Target, the UPF0235 protein NSCAC_1694 from Candidatus Nitrosacidococcus: MIVSSWFDRVQDGIIVRIRLQPNARRNEILGIHANQLKIKITAPPIEGKANLYLINFLSKLFEVNKSRIDIVAGAMSRDKQIRIAGITTLPLELRSKLGC

Starting nanobody (VHH): QVQLVQSGGGLVQAGGSLRLSCAASVRISSFTFMGWYRQAPGKQRELVADISSNGSPAYADSGKGRFTISRDNAKNTVYLQMNRLKPEDTAVYYCHAWYFGRPAFTAWGQGTQVTVSS

The predicted pose of the binder on its target:
């Protein structure tokens, strides 16, 4: 039995732990490592841009409106905690990648 | 602590059928998703099918049209019916469940070998 620690359910959604790799050639889920969802994004390494690109990517990945996505820790760090409000399910594409 | 106990599997000739079972130690309606992954030698583990707490099934392309996932809440068991099996379906099949509670977690069954001979 394996307990997943890359996210926690909270009263109004989930908290996701992310390790971000900006300045990538494409957006990509790398997998789960060290209690974090590791992802690449195409954002340039410019203050503020990485967070915007991350929110856009997560909006598409979780199929939720950007207004439901808040960075609650690590705004200036590659190690981030993200709240996603109102989520009750995960899309198949995400589930297929996270079993690894 | 959640336990997932698998049964079924084995050796079958191509074109044959097998049914996999996965019994949970807690109510399966508590899991957001419960289903099956498989891993063939030299390949990454891949999703085969899962079913939501609402009973909505989803299938990966590899088994679509041949596999059927179902659940029996009274028996706390999820089933994968695999028909028209092919040699490329040969793999270890793992039951998997997501619990979206506090704390959130996943659980894996022990794995069962499915071997499809040509």
């Amino acid at each position: 039995m394996i307990v997943s620690s890359w996210f926690d359910r909270v009263q109004d959604g989930i908290i996701v732990r992310i390790r971000l790799q900006p300045n990538a050639r494409r957006n990509e889920i790398l997998g789960i490592h060290a209690n974090q969802l590791k992802i690449k994004i195409t954002a340039p390494p410019i203050e503020g841009k990485a967070n915007l690109y991350l929110i856009n990517f997560l909006s598409k990945l979780f199929e939720v409106n950007k207004s439901r996505i808040d960075i609650v820790a690590g705004a200036m760090s590659r190690d981030k905690q993200i709240r996603i409000a109102g989520i009750t399910t995960l899309p198949l594409e995400l589930r297929s990648k996270l079993g690894c | 602590q959640v336990q997932l106990v698998q049964s079924g599997g084995g050796l079958v000739q191509a074109g044959g059928s097998l049914r996999l079972s996965c019994a949970a130690s807690v109510r399966i309606s508590s899991f957001t998703f419960m289903g099956w992954y498989r891993q063939a030698p030299g390949k990454q583990r891949e999703l085969v099918a899962d079913i939501s707490s609402n009973g909505s099934p989803a299938y990966a392309d590899s088994g679509k049209g041949r596999f059927t996932i179902s659940r029996d809440n009274a028996k706390n068991t999820v089933y994968l019916q695999m028909n028209r099996l092919k040699p490329e379906d040969t793999a270890v099949y793992y039951c998997h469940a997501w619990y979206f509670g506090r704390p959130a977690f996943t659980a894996w069954g022990q794995g069962t070998q499915v071997t499809v001979s040509s």

The site joins the target's N-terminal strands and loops, from Met1 to Ile14, with its C-terminal stretch, where a loop carrying Leu90 leads into a helix carrying Leu92, Arg95 and Leu98. Numbering is sequential along each chain and follows no antibody scheme. All structures and binding effects described here come from computation rather than experiment.

In the starting binder, Phe33, Tyr37 and Asp50 surround target Arg95, with Asp50 forming a salt bridge. In CDR3, Trp98 and Phe100 lie against target Phe7 and Leu90, and Arg102 reaches target Arg9. This sequence is the first working design, and each variant is made from, and compared with, whichever design leads at the time.

F33M reduces predicted binding. Phe33, in CDR1, rests against target Leu90 and Arg95, whereas the methionine variant cannot be placed reliably on the target. A flat ring probably covers these side chains better than a flexible chain does.

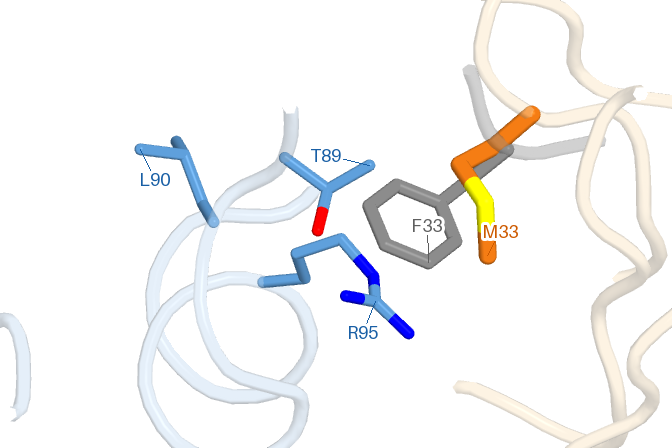
F33M beside target Thr89, Leu90 and Arg95, with the old side chain in gray, the new one in orange and target residues in blue. Only one of the repeated predictions is pictured each time, with dashes for its possible hydrogen bonds; only those that persist from model to model count as bonds in the text.

T32L, one position earlier in CDR1, scores below the working design. Thr32 only grazes target Thr88, yet with leucine the binding mode becomes uncertain. So faint a contact does not explain the loss.

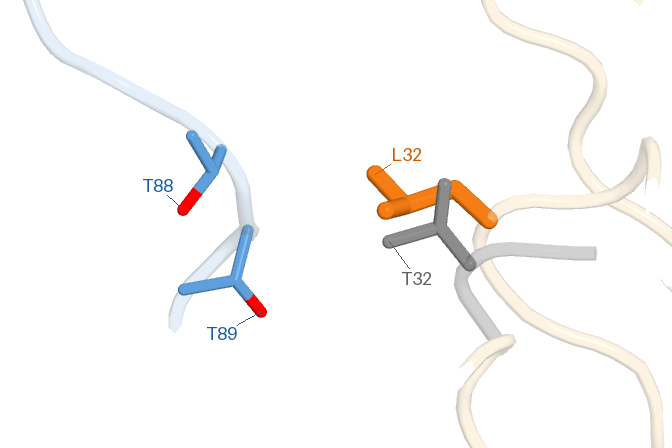
T32L near target Thr88 and Thr89.

F33Y+W98V improves predicted binding and becomes the working design. Tyr33 keeps the ring against target Leu90 and Arg95, touches Thr89, and adds hydrogen bonds to the Leu90 backbone and to Arg95. In CDR3, the smaller Val98 retains target Phe7 but gives up the tryptophan's contacts with Trp6, Leu90 and Leu98. Elsewhere, binder Arg45 meets target Gly99, and binder Thr106 pairs its backbone with that of target Ser4. The hydroxyl plausibly suits the polar groups around this hydrophobic patch, and valine may let CDR3 settle differently, but neither mutation is tested alone.

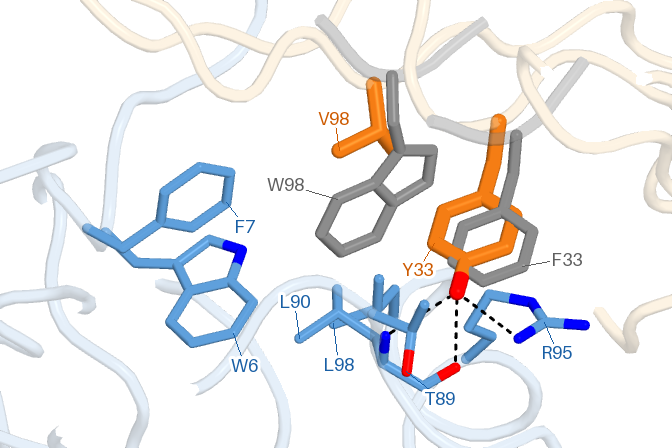
F33Y+W98V among target Trp6, Phe7, Thr89, Leu90, Arg95 and Leu98.

With A107V, predicted affinity increases, and the mutation is carried forward. Ala107, at the end of CDR3, hardly reaches target Ile2 and Val3, while valine makes firm contact with Met1 and Val3. Its extra methyl groups likely fill space against the target's hydrophobic N-terminus.

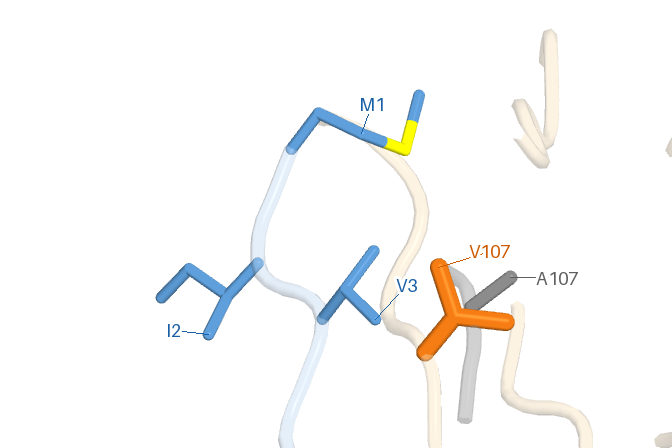
A107V next to target Met1, Ile2 and Val3.

H96M has a positive predicted effect and joins the working design. His96, at the base of CDR3, sits against target Leu98, which methionine only brushes. Around it, binder Trp108 gains contact with target Leu98, binder Gln44 meets target Cys100, and binder Thr106 adds a hydrogen bond to the target Ser4 backbone. Binder Tyr37 and Arg102 lose their packing against target Gly99 and Arg9, respectively. The benefit may be indirect, with a flexible, nonpolar side chain letting its neighbours fit better.

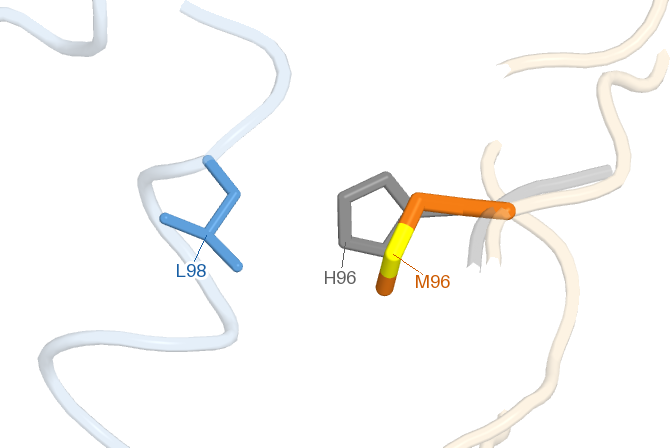
H96M beside target Leu98.

F100T+R102P, both in CDR3, scores far below the working design. Phe100 spans target Phe7, Ile14, Thr88, Thr89 and Leu90, while Arg102 now only skims Arg9 and Val10. The variant yields no dependable model of the complex. Losing the ring and constraining the loop could each be costly, and this pair alone cannot separate them.

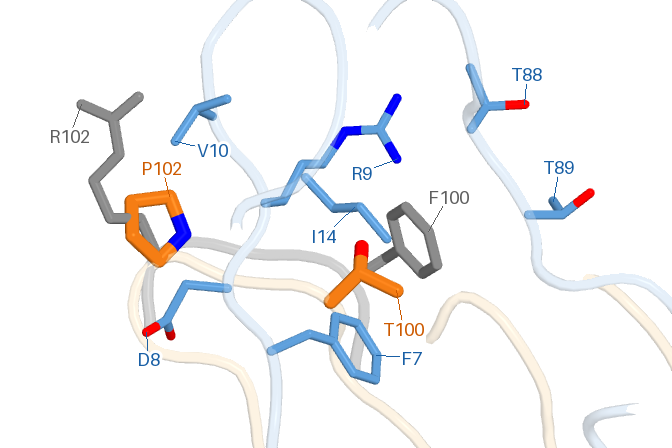
F100T+R102P with target Phe7, Asp8, Arg9, Val10, Ile14, Thr88 and Thr89.

Y33E is expected to hurt binding badly. Glutamate might seem a natural partner for target Arg95, but the variant finds no convincing placement. It removes the ring that covers target Leu90 and Arg95 and brings another negative charge near binder Asp50. Charge appears to be no substitute for tyrosine's packing and hydrogen bonds.

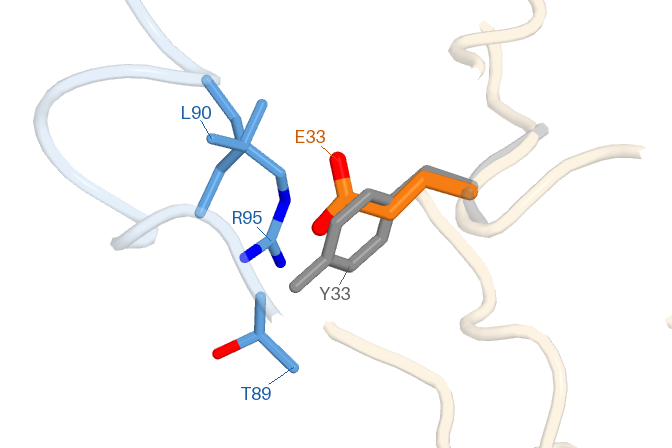
Y33E overlaid on the working design's pose, with target Thr89, Leu90 and Arg95.

F100Q sharply decreases predicted affinity. The phenylalanine links target Phe7 and Ile14 on the strands with the loop from Thr88 to Leu90, and with glutamine the complex is poorly defined. This single mutation suggests that a polar amide cannot replace a ring in that largely hydrophobic spot.

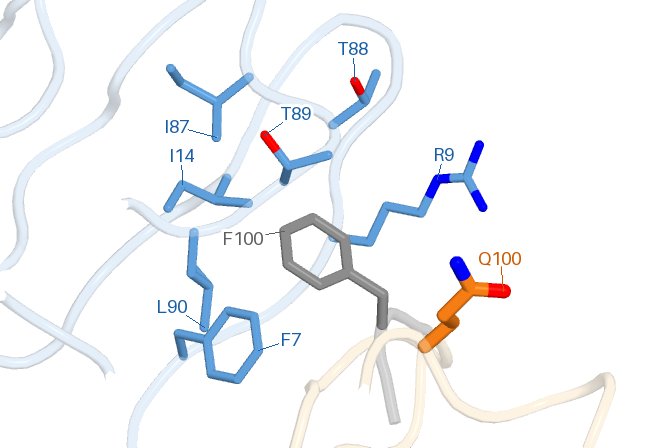
F100Q overlaid on the working design's pose, with target Phe7, Arg9, Ile14 and Ile87 to Leu90.

R102P on its own has a strongly negative predicted effect. Both residues make only glancing contact, arginine with target Arg9 and Val10 and proline with Asp8 and Arg9. The larger changes lie along CDR3. The backbone hydrogen bond to target Arg9 shifts from binder Gly101 to Phe100, binder Ala104 loses its bond to target Ser5, and binder Phe105 leaves target Val3. Proline probably distorts the loop, so a lightly engaged position is not necessarily free to change.

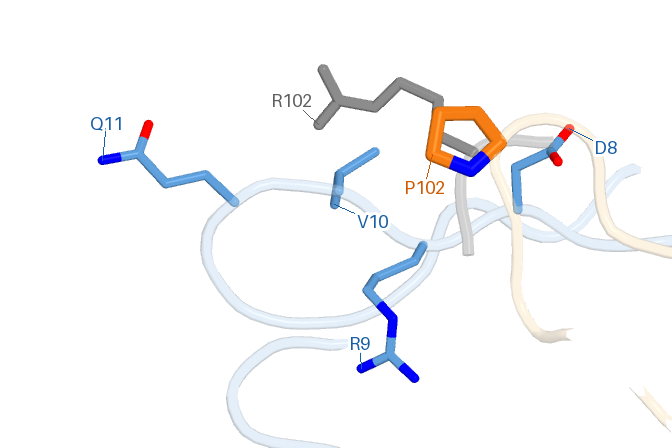
R102P near target Asp8, Arg9, Val10 and Gln11.

Y33M greatly reduces predicted binding and leaves no trustworthy pose. Methionine is hydrophobic, but it has neither the ring nor the hydroxyl that tyrosine presents to target Leu90 and Arg95. It has now lost to both phenylalanine and tyrosine here, which points to a preference for an aromatic shape.

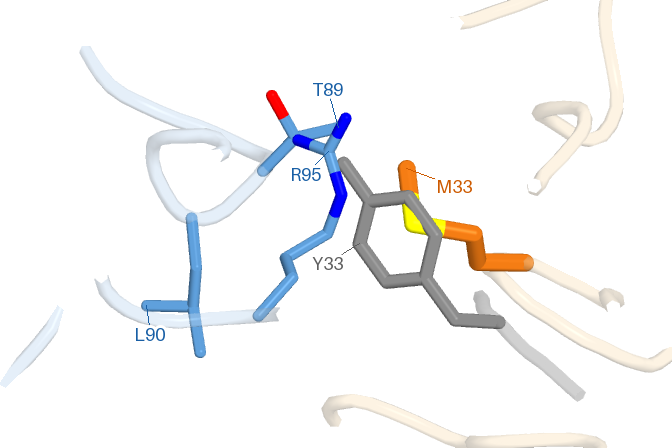
Y33M beside target Thr89, Leu90 and Arg95.

For Y33R+P103L, predicted affinity decreases steeply, and the binder's placement is unresolved. Arginine replaces the tyrosine bonded to target Leu90 and Arg95, and may repel the latter. Pro103, in CDR3, lies just within reach of target Ser5 and Asp8. The other losses of Tyr33 make Y33R a likely cause, though P103L may contribute.

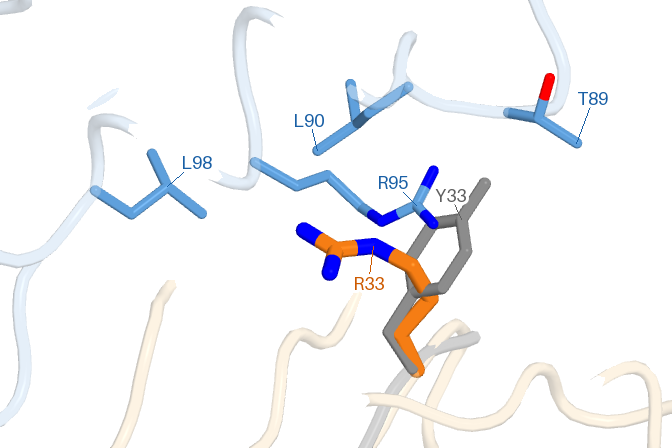
Y33R overlaid on the working design's pose, with target Thr89, Leu90, Arg95 and Leu98.

Y99D scores far below the working design. Tyr99, in CDR3, scarcely meets target Phe7, and aspartate holds no consistent contact. Binder Arg102 regains target Arg9, but binder Phe100 loses target Ile14, Gly101 loses its backbone bond to target Arg9, and Gln44 leaves target Cys100. The tyrosine may support the loop shape that positions its neighbours.

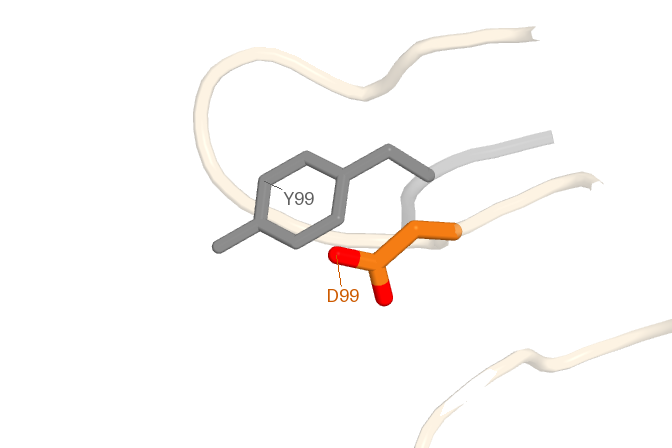
Y99D, with no target residue close enough to be drawn.

The predicted effect of Y33G+F105M is strongly negative, with no reliable complex to inspect. Glycine strips away the side chain facing target Leu90 and Arg95, while methionine replaces the CDR3 ring that leans on target Val3. Losing Tyr33 could be enough, so the tolerance of position 105 remains unknown.

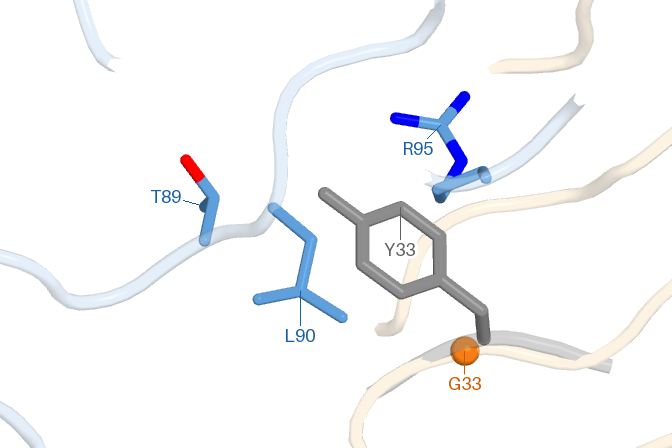
Y33G overlaid on the working design's pose, with target Thr89, Leu90 and Arg95.

D50Y+T106S is expected to hurt severely, and its binding mode is unclear. In CDR2, a bulky neutral ring replaces the aspartate that forms the salt bridge with target Arg95. In CDR3, serine could in principle keep Thr106's hydrogen bonds to target Ser4, but it offers less surface to Trp6. The lost charge seems the likelier cause, although the pair does not establish that.

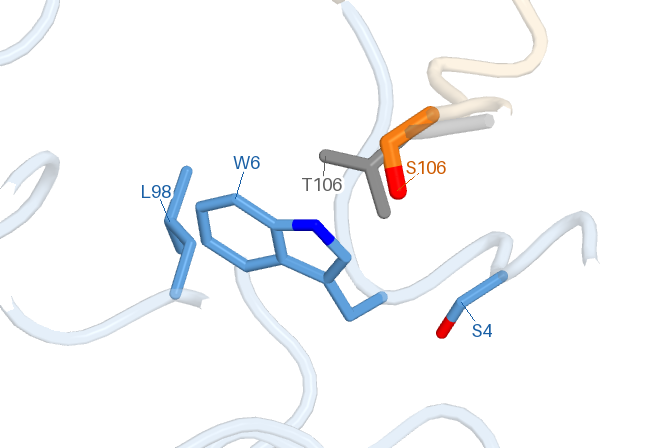
T106S overlaid on the working design's pose, with target Ser4, Trp6 and Leu98.

With M96W, predicted binding is much reduced. Tryptophan touches more of the target than methionine does, lying against Arg95 and Leu98, and binder Tyr37 gains packing and a hydrogen bond at target Gly99. However, the contacts of binder Trp108 with target Leu98 and binder Gln44 with target Cys100, which arrived with Met96, disappear. Histidine and tryptophan both engage Leu98 directly and both trail methionine, suggesting that a ring here obstructs a better framework fit.

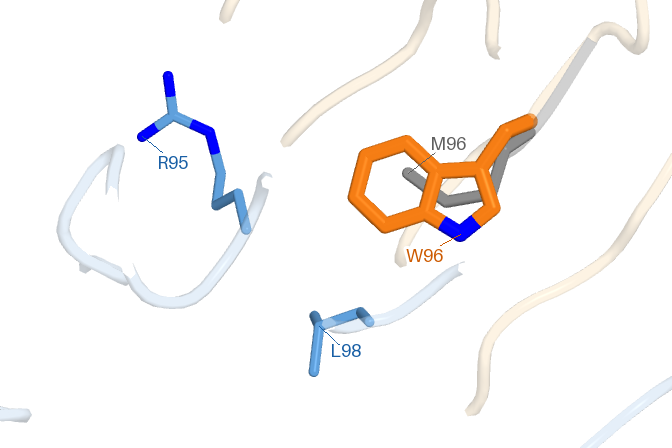
M96W next to target Arg95 and Leu98.

G101S brings a large decrease in predicted affinity. Gly101, in CDR3, forms a backbone hydrogen bond with target Arg9, and the serine variant has no well-defined position on the target. The loop may need backbone angles that favor glycine, or may simply lack room for a side chain.

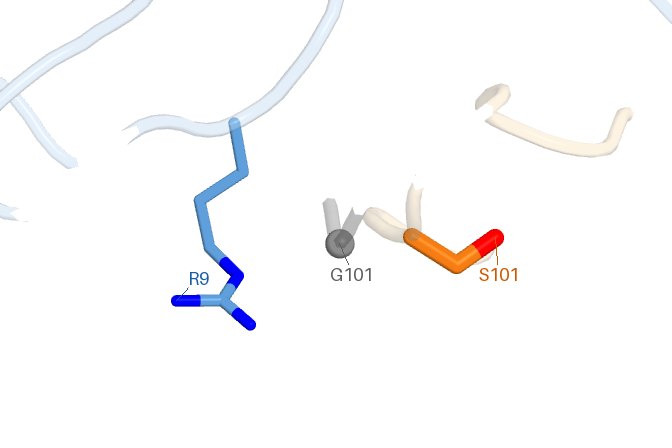
G101S beside target Arg9.

D50E scores far below the working design. Glutamate keeps the charge with which Asp50 pairs with target Arg95, yet no credible pose emerges. The salt bridge seems to depend on reach as well as charge, so that even an extra methylene is poorly accommodated.

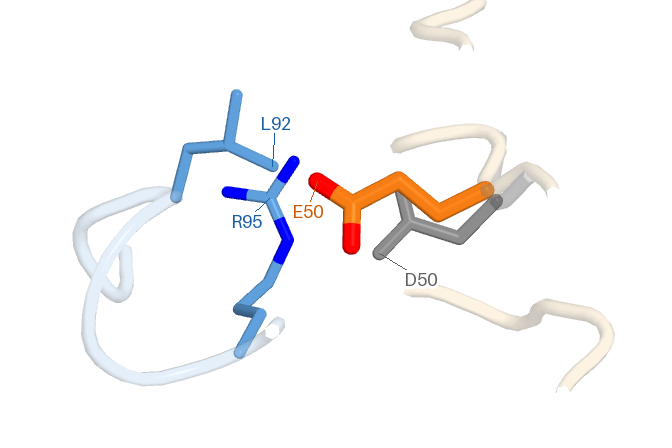
D50E overlaid on the working design's pose, with target Leu92 and Arg95.

P103D strongly reduces predicted binding. Proline makes only passing contact with target Ser5 and Asp8, and aspartate makes none that persists. Binder Ala104 loses its hydrogen bond to target Ser5, while binder Val98 and Gln44 part from target Phe7 and Cys100, respectively. Proline may brace the loop, and aspartate may also be repelled by target Asp8.

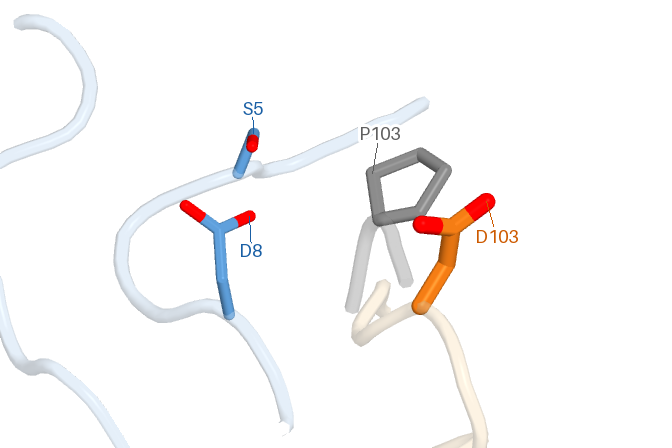
P103D near target Ser5 and Asp8.

The best design overall is F33Y+H96M+W98V+A107V. It scores far above the starting nanobody, and its interface is predicted with confidence.

Final sequence: QVQLVQSGGGLVQAGGSLRLSCAASVRISSFTYMGWYRQAPGKQRELVADISSNGSPAYADSGKGRFTISRDNAKNTVYLQMNRLKPEDTAVYYCMAVYFGRPAFTVWGQGTQVTVSS

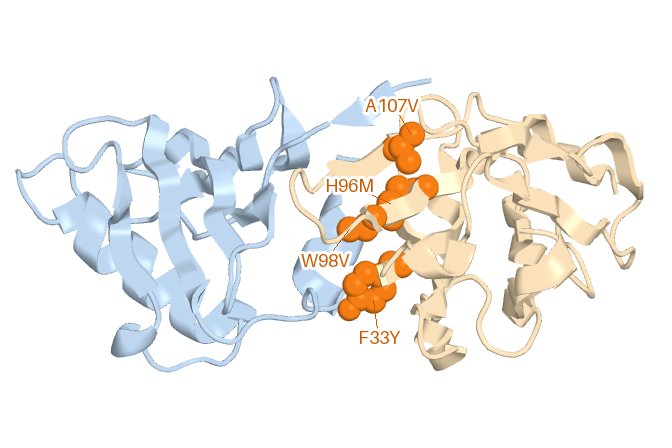
The whole final complex, with the target in pale blue, the binder in pale orange and the side chains of F33Y+H96M+W98V+A107V as orange spheres.

The predictions favor a binder anchored at target Arg95 and at the hydrophobic patch of Phe7, Ile14 and Leu90. Arg95 is best served by a hydrogen-bonding aromatic at binder position 33 and a short acid at 50, namely tyrosine and aspartate. The patch calls for a hydrophobic ring at 100. Flexible methionine is preferred to a ring at 96, valine works at 98 alongside Tyr33, and valine at 107 suits the target's N-terminus.

The modelled interface also rests on backbone hydrogen bonds from binder Gly101, Ala104, Thr106 and Trp108 along target Ile2 to Arg9. The predictions therefore favor keeping Tyr99, Gly101, Arg102 and Pro103, which seem to shape that loop despite little side-chain contact. They argue against non-aromatic residues at 33, a longer acid at 50, polar replacements at 100, aspartate at 99 or 103, serine at 101 and proline at 102.